Fitting a nanobody to a death-on-curing family toxin

A surface that mixes greasy side chains with charged and polar ones poses an awkward problem: a binder must cover the greasy parts without stranding polar groups away from water. The site here, a stretch of helices and loops on a Cryobacterium death-on-curing family toxin from a type II toxin-antitoxin system, was such a surface. Every structure and outcome below was computed, and none was checked by experiment.

The target sequence: MTAFLLPEQVLAIHDLQSSQPLRSEGALKGAVTRPQSAWSDQLLYPTTVAQAAVLLTSICQAQAFLDGNKRTAWVACDVFLTLNGLHLTQVSDDDVVALMHGISRGTRDVASVTEWISTHTTTNRSEP

The starting nanobody: EVQLVESGGGLVQAGGSLRLSCVASGIKFGNQKVAWYRQPPGNERDWVATIYFFVGLAADSVKGRFTVSRDNAKNTLYLQMNSLEPEDTATYYCWDNKNKIWGQGTLVTVSS

Co-folded model of the target and the binder:
Amino acid sequence: MTAFLLPEQVLAIHDLQSSQPLRSEGALKGAVTRPQSAWSDQLLYPTTVAQAAVLLTSICQAQAFLDGNKRTAWVACDVFLTLNGLHLTQVSDDDVVALMHGISRGTRDVASVTEWISTHTTTNRSEP
Amino acid sequence: EVQLVESGGGLVQAGGSLRLSCVASGIKFGNQKVAWYRQPPGNERDWVATIYFFVGLAADSVKGRFTVSRDNAKNTLYLQMNSLEPEDTATYYCWDNKNKIWGQGTLVTVSS
Repeated sequence: MTAFLLPEQVLAIHDLQSSQPLRSEGALKGAVTRPQSAWSDQLLYPTTVAQAAVLLTSICQAQAFLDGNKRTAWVACDVFLTLNGLHLTQVSDDDVVALMHGISRGTRDVASVTEWISTHTTTNRSEP
Repeated sequence: EVQLVESGGGLVQAGGSLRLSCVASGIKFGNQKVAWYRQPPGNERDWVATIYFFVGLAADSVKGRFTVSRDNAKNTLYLQMNSLEPEDTATYYCWDNKNKIWGQGTLVTVSS
């Protein structure tokens, strides 16, 4: 069973990295709960990686915070993957900047982000 | 200079408890991903537990018996080990993921 983040957990992630306020509670709640979206009792995003991609994209684009939306989205995604036994690997700072820029500009859709995450994660915890 | 120093290892009877500490200098743990690994005699190093922000995870083999925690005021990572078994005998290492640094290790020996 996938463990999902709560809006208050994502708010806590943001507040540890920024003093700027939450601008919209509704936007935050909507973004954080979107990975759990379902149609006819079937999850729209059935894999953990797809759910991580939706979380990343939704927080980044919702702009629920006055500042720090991209960084909060990235850290929330990393925490979500970690909580669910997946580990980001071989990710440079330039890779992250390019990814988040594409998400922010709307040139990367959820499918593209899902593939990116899939190629940069591993389940192998024996290797630090 | 960044250093991680583990302590709290020793000899303990099966069923007993130990608390390991890892003190960092030259860095602050903060919310960073930090972990415990162990190396049983003659074997490879295995993951034990990780803490990252509010998330604490432990390997299935120690789940329910070992708890990872962090005290940021003391810049210290802890591993509380309960219901110890002879199979838990190993050198325990602290790992800081951001800086890719190991501690020197602390030996835990569990006798029957």

Numbering runs sequentially along each chain, with no antibody scheme. At the start, the binder's CDR2 loop lay across the target's helices, and K33 in CDR1 formed a salt bridge with target D78. A script chose the mutations, and each candidate was built on and compared with the best so far, the working design. Mutated positions always belong to the binder.

The first candidate changed F to L at position 53 and N to S at position 97. F53 had rested on target L16 and V75, while N97 had no steady contact. Predicted binding was weaker, and the model found no reliable pose. Leucine may have fitted that hydrophobic patch poorly, though serine could share the blame.

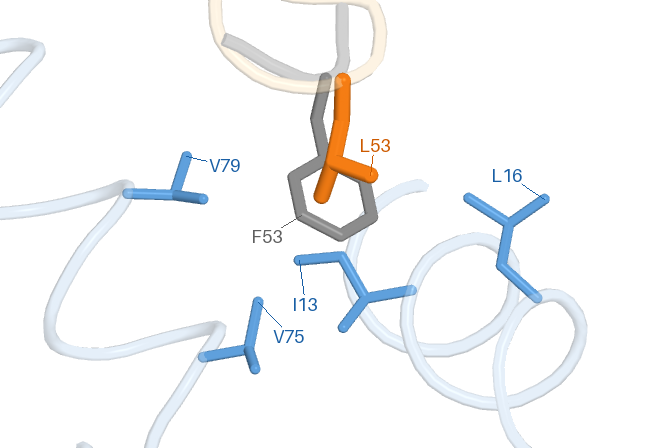
F to L at position 53 near target L16 and V75, with old side chains gray, new ones orange and target residues blue. These views use one predicted model apiece and draw its polar contacts as dashes; some don't hold up in repeat predictions, and the text doesn't count them.

Next came K to S at position 33 and Y to V at position 52. Both old residues had engaged target D78, the lysine by charge and the tyrosine by a hydrogen bond. The modelled interaction got much weaker, with no dependable pose. Removing both partners probably left the carboxylate unsatisfied.

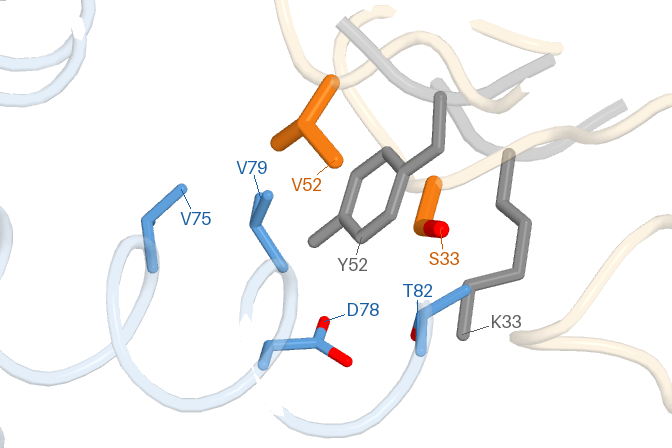
K to S at 33 and Y to V at 52, near target D78 and V79.

Another candidate paired Y to L at position 52 with F to L at position 54, replacing rings that touched target D78 and V79, and Q9 and I13, respectively. By the model, it was far less likely to bind, and its placement was uncertain. Leucine cannot hydrogen-bond to D78, which may have mattered.

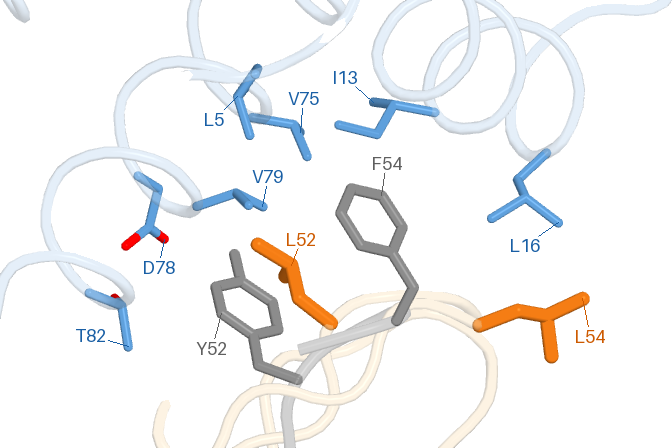
Y to L at 52 and F to L at 54, near target I13, D78 and V79.

Y to N at position 52 was then combined with F to I at position 53, altering the contacts with target D78 and V79, and with L16 and V75. Predicted binding was stronger, and this became the working design. In a shifted pose, N52 hydrogen-bonded to target T82 and to both the side chain and backbone of D78, while I53 lay against L16, V75 and V79. The small amide plausibly let the loop nestle against the helix, though neither mutation was tested alone.

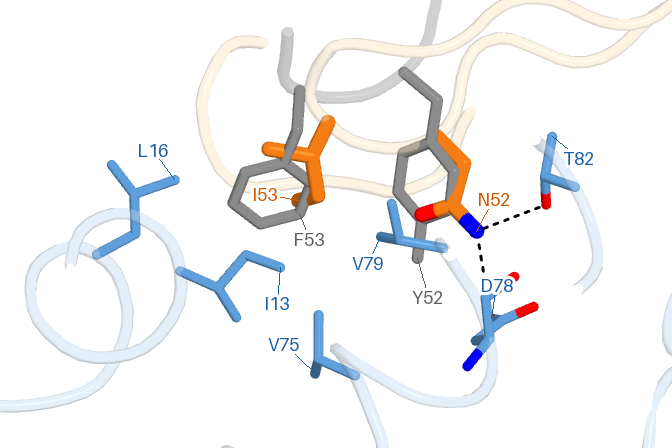
Y to N at 52 and F to I at 53, near target L16, V75, D78, V79 and T82.

The following candidate carried F to Y at position 54 and G to Q at position 56. F54 had sat against target Q9, I13 and V79, and G56 had no regular partner. The modelled interaction weakened. The pose moved, Y54 only grazed Q9, Q56 found no partner, and binder I53 lost V75. A hydroxyl may be unwelcome on this largely greasy patch.

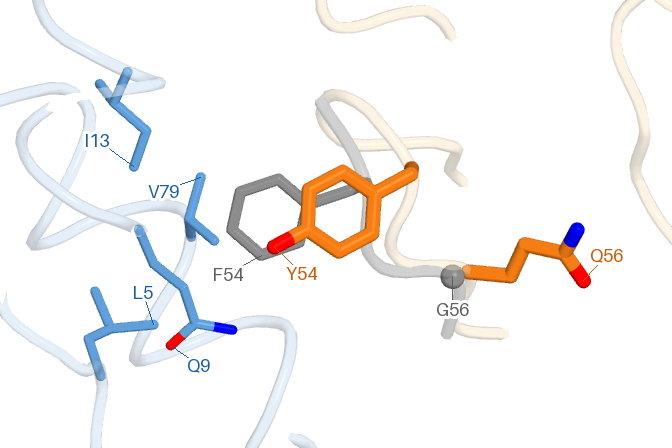
F to Y at 54 and G to Q at 56, with target Q9, I13 and V79.

N to D at position 52 came with G to A at position 56. The asparagine had hydrogen-bonded to target D78 and T82, while the glycine had no lasting contact. Predicted binding fell sharply, and no convincing pose emerged. Aspartate lacks the amide's hydrogen-bond donor and would probably repel D78.

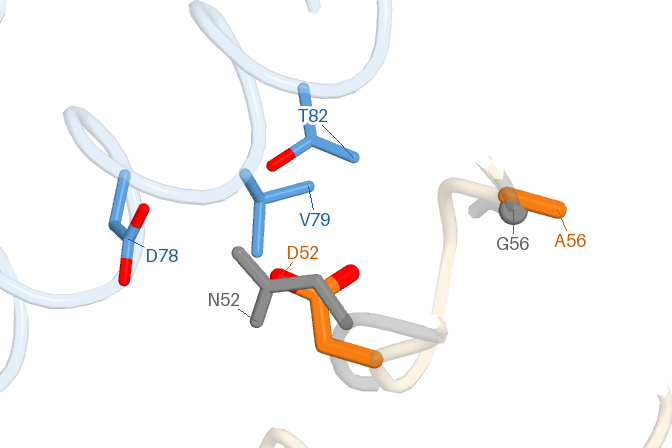
N to D at 52 and G to A at 56, laid onto the earlier pose near target D78 and T82.

Then came F to I at position 54, on the target's Q9, I13 and V79 patch, and L to W at position 57, which had touched target T82, G85 and L86. The model judged binding much less likely and could not place the nanobody securely. Tryptophan may have been too bulky, or isoleucine the wrong shape.

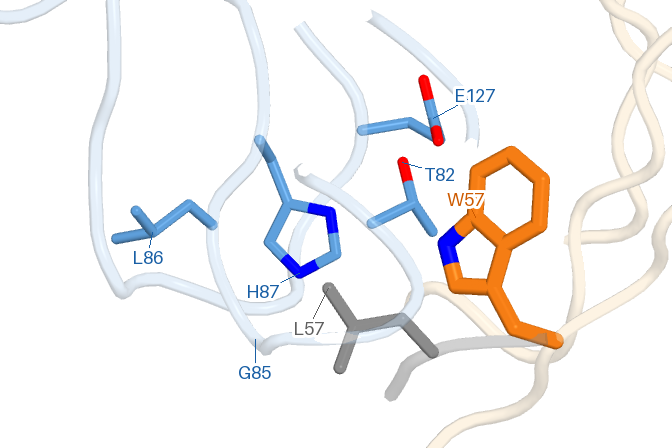
L to W at 57, beside target T82, G85 and L86.

In CDR1, N to D at position 31 and K to S at position 33 replaced residues touching target L16 and D78, respectively. The modelled interaction became far weaker, without a trustworthy pose. Losing the salt bridge while adding negative charge likely suited this acidic spot badly.

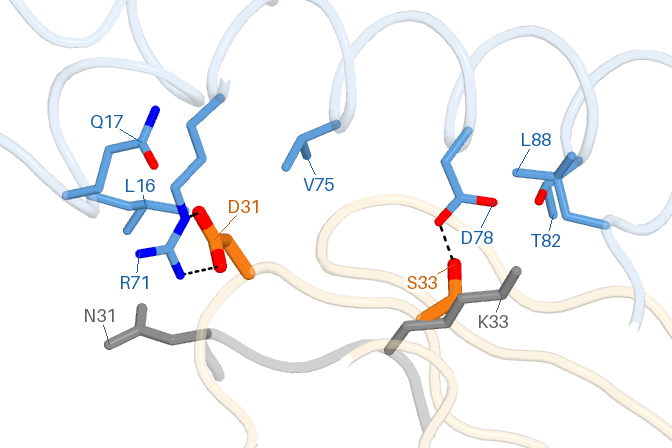
N to D at 31 and K to S at 33, near target L16 and D78.

G to V at position 30 accompanied T to Y at position 50. The glycine had no steady partner, and the threonine just brushed target H87. Predicted binding was much weaker, and the pose was unresolved. Such faint contacts explain little, though larger side chains might have crowded the interface or distorted the loops.

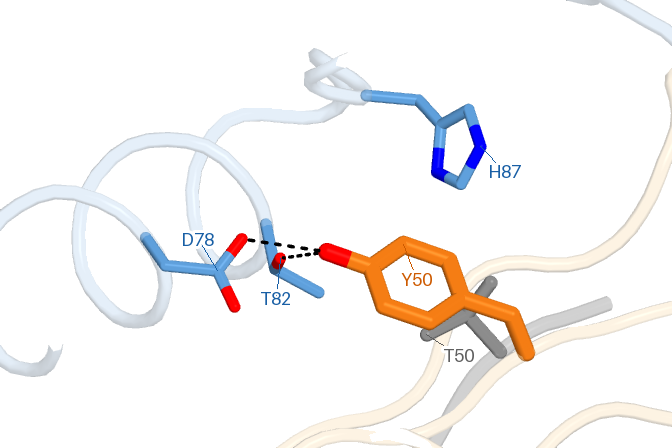
T to Y at 50, near target D78, T82 and H87.

The next pair was N to V at position 31, beside target L16, and T to Q at position 50, at the edge of H87. This candidate was far less likely to bind, by the model, and had no clear pose. Valine should suit a leucine neighbour, so the contacts offer no simple explanation.

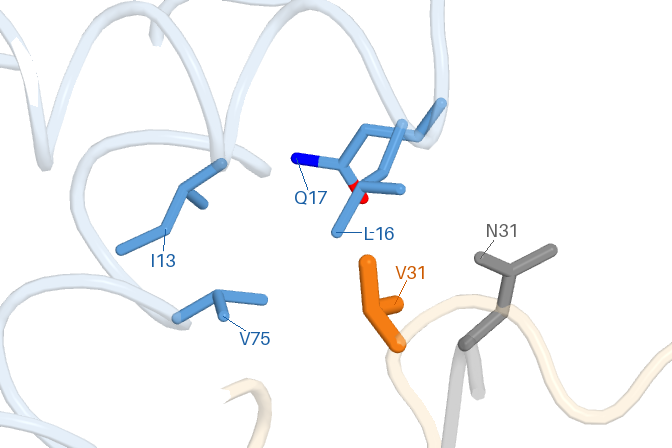
N to V at 31, near target L16 and Q17.

N to F at position 31 was tried with L to S at position 57, changing the residues against target L16 and against T82, G85 and L86. Predicted binding declined. F31 still met L16, but S57 only skimmed T82 and H87, and the altered pose brought binder K33 near the like charge of target R125. Serine probably offered too little hydrophobic surface.

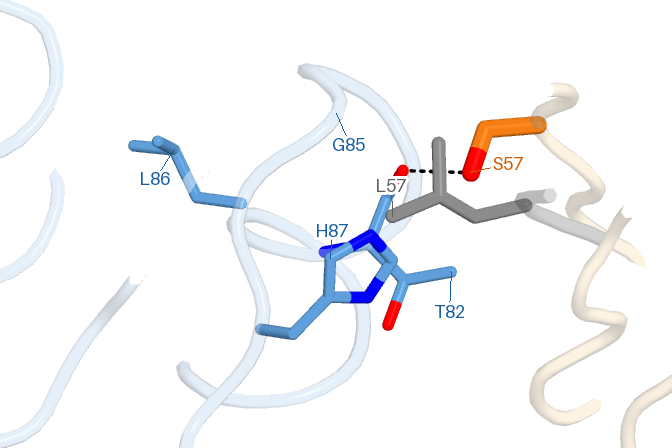
L to S at 57, with target T82, G85, L86 and H87.

Another candidate made F to L at position 29 and N to D at position 97. F29 had no consistent contact, and N97 lightly touched target Q90. The modelled interaction got stronger, and both mutations were kept. L29 still had no partner, and D97 sat near the like charge of target D78, so the contacts do not explain the gain.

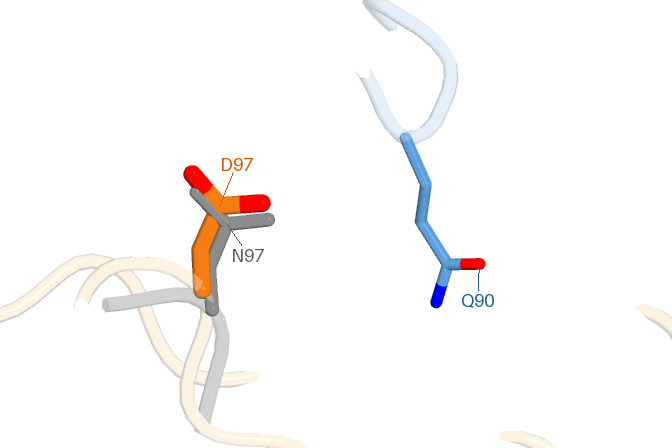
N to D at 97, with target Q90.

G to K at position 30 and G to T at position 56 replaced glycines without steady target contacts. The model rated this candidate more likely to bind, making it the working design. K30 had no regular partner and T56 grazed target T82, while binder V55 gained contact with V79. Replacing flexible glycines may have steadied the loops.

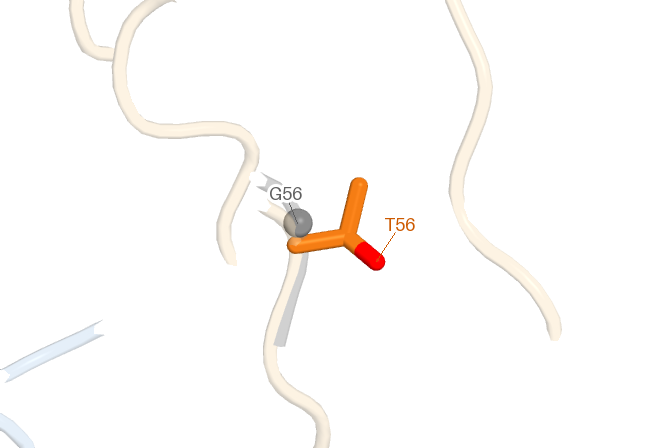
G to T at 56, with no target residue close enough to draw.

F to W at position 54 and L to Y at position 57 followed. F54 had covered target Q9, I13 and V79, and L57 had lain along T82 and G85 to H87. Predicted binding dropped steeply, leaving no credible pose. One or both of the larger side chains probably did not fit.

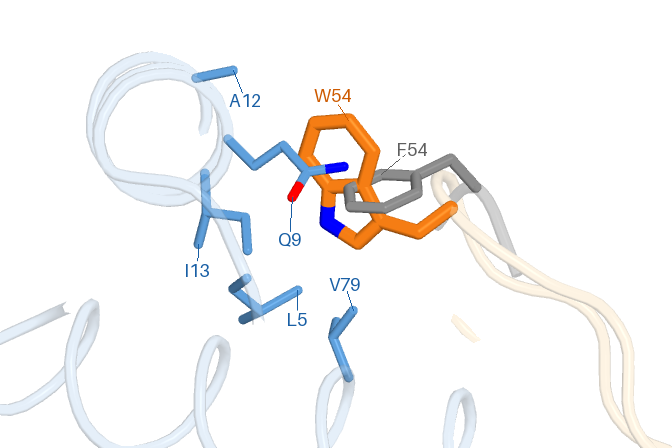
F to W at 54, laid onto the earlier pose near target Q9, I13 and V79.

The same positions, with the same partners, then received F to L at position 54 and L to I at position 57. Predicted binding was about unchanged, and the working design stayed. In a shifted pose, L54 kept only Q9, and I57 brushed T82, L83, G85 and R125. New contacts, from binder K30 to target L16 and binder W95 to target P128, may have compensated.

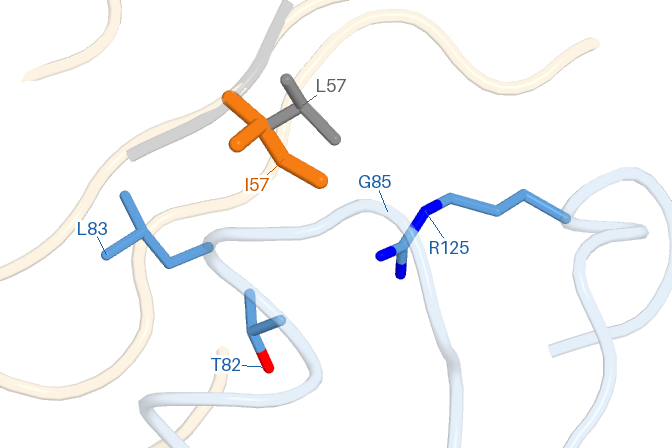
L to I at 57, with the old binder laid onto the new pose near target T82, L83, G85 and R125.

T to S at position 50, which had grazed target H87, was paired with F to Y at position 54, over Q9, I13 and V79. The modelled interaction was far weaker, with no settled pose. This again cast suspicion on the tyrosine hydroxyl, although every candidate that changed T50 had also fared badly.

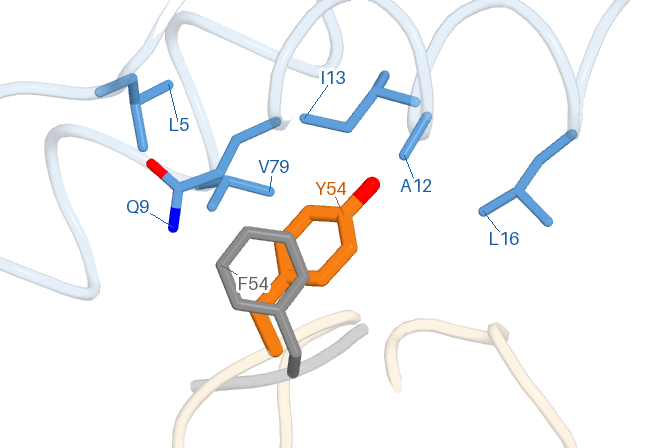
F to Y at 54, laid onto the earlier pose near target Q9, I13 and V79.

N to Y at position 52 came with W to E at position 95. N52 had hydrogen-bonded to target D78 and T82, and W95 had leaned on Q90. By the model, binding was much less likely. The pose shifted: Y52 hydrogen-bonded to D78 but not to its backbone or T82, and E95 scarcely reached target P128. The lost hydrogen bonds and the lost tryptophan packing could both have contributed.

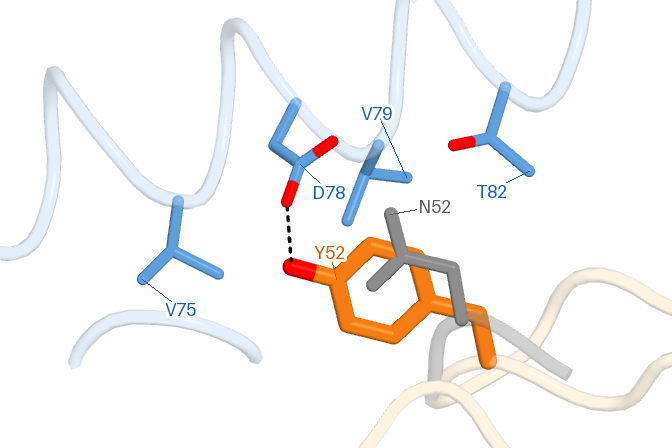
N to Y at 52, near target D78, V79 and T82.

The best design overall carried L29, K30, N52, I53, T56 and D97. Its predicted binding was far stronger than the start's, with a confidently modelled interface.

Its sequence: EVQLVESGGGLVQAGGSLRLSCVASGIKLKNQKVAWYRQPPGNERDWVATINIFVTLAADSVKGRFTVSRDNAKNTLYLQMNSLEPEDTATYYCWDDKNKIWGQGTLVTVSS

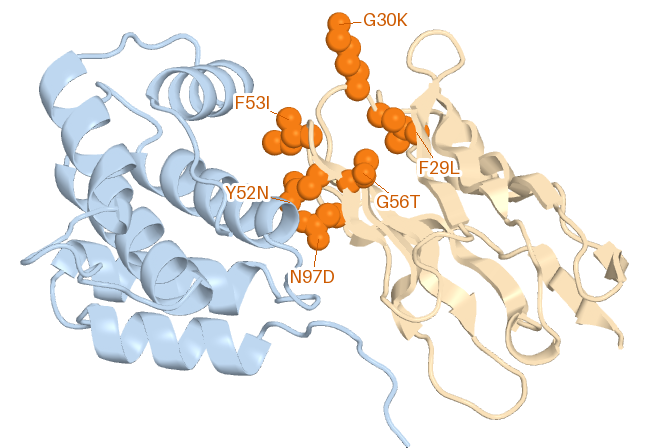
The final complex, with the target pale blue, the binder pale orange and side chains that differ from the start as orange spheres.

Since mutations came in pairs, lessons about single positions remain inferences. The predictions favored a polar centre, with binder K33 pairing with target D78 and a small neutral amide at 52 hydrogen-bonding to D78 and T82. Around it they favored hydrophobic side chains: I53 on target L16 and V79, F54 on Q9, I13 and V79, V55 on V79, T82 and L83, and L57 along T82 and the G85 to H87 loop. Leucine at 54 with isoleucine at 57 was tolerated. At the rim, binder N31 met target L16, W47 met H87 and N124, W95 met Q90, and K100 formed a salt bridge with D93. The predictions argued against removing K33, placing an acid or a purely greasy residue at 52, using tyrosine or tryptophan at 54 or 57, or shrinking 57 to serine, and gave no support for changing N31 or T50.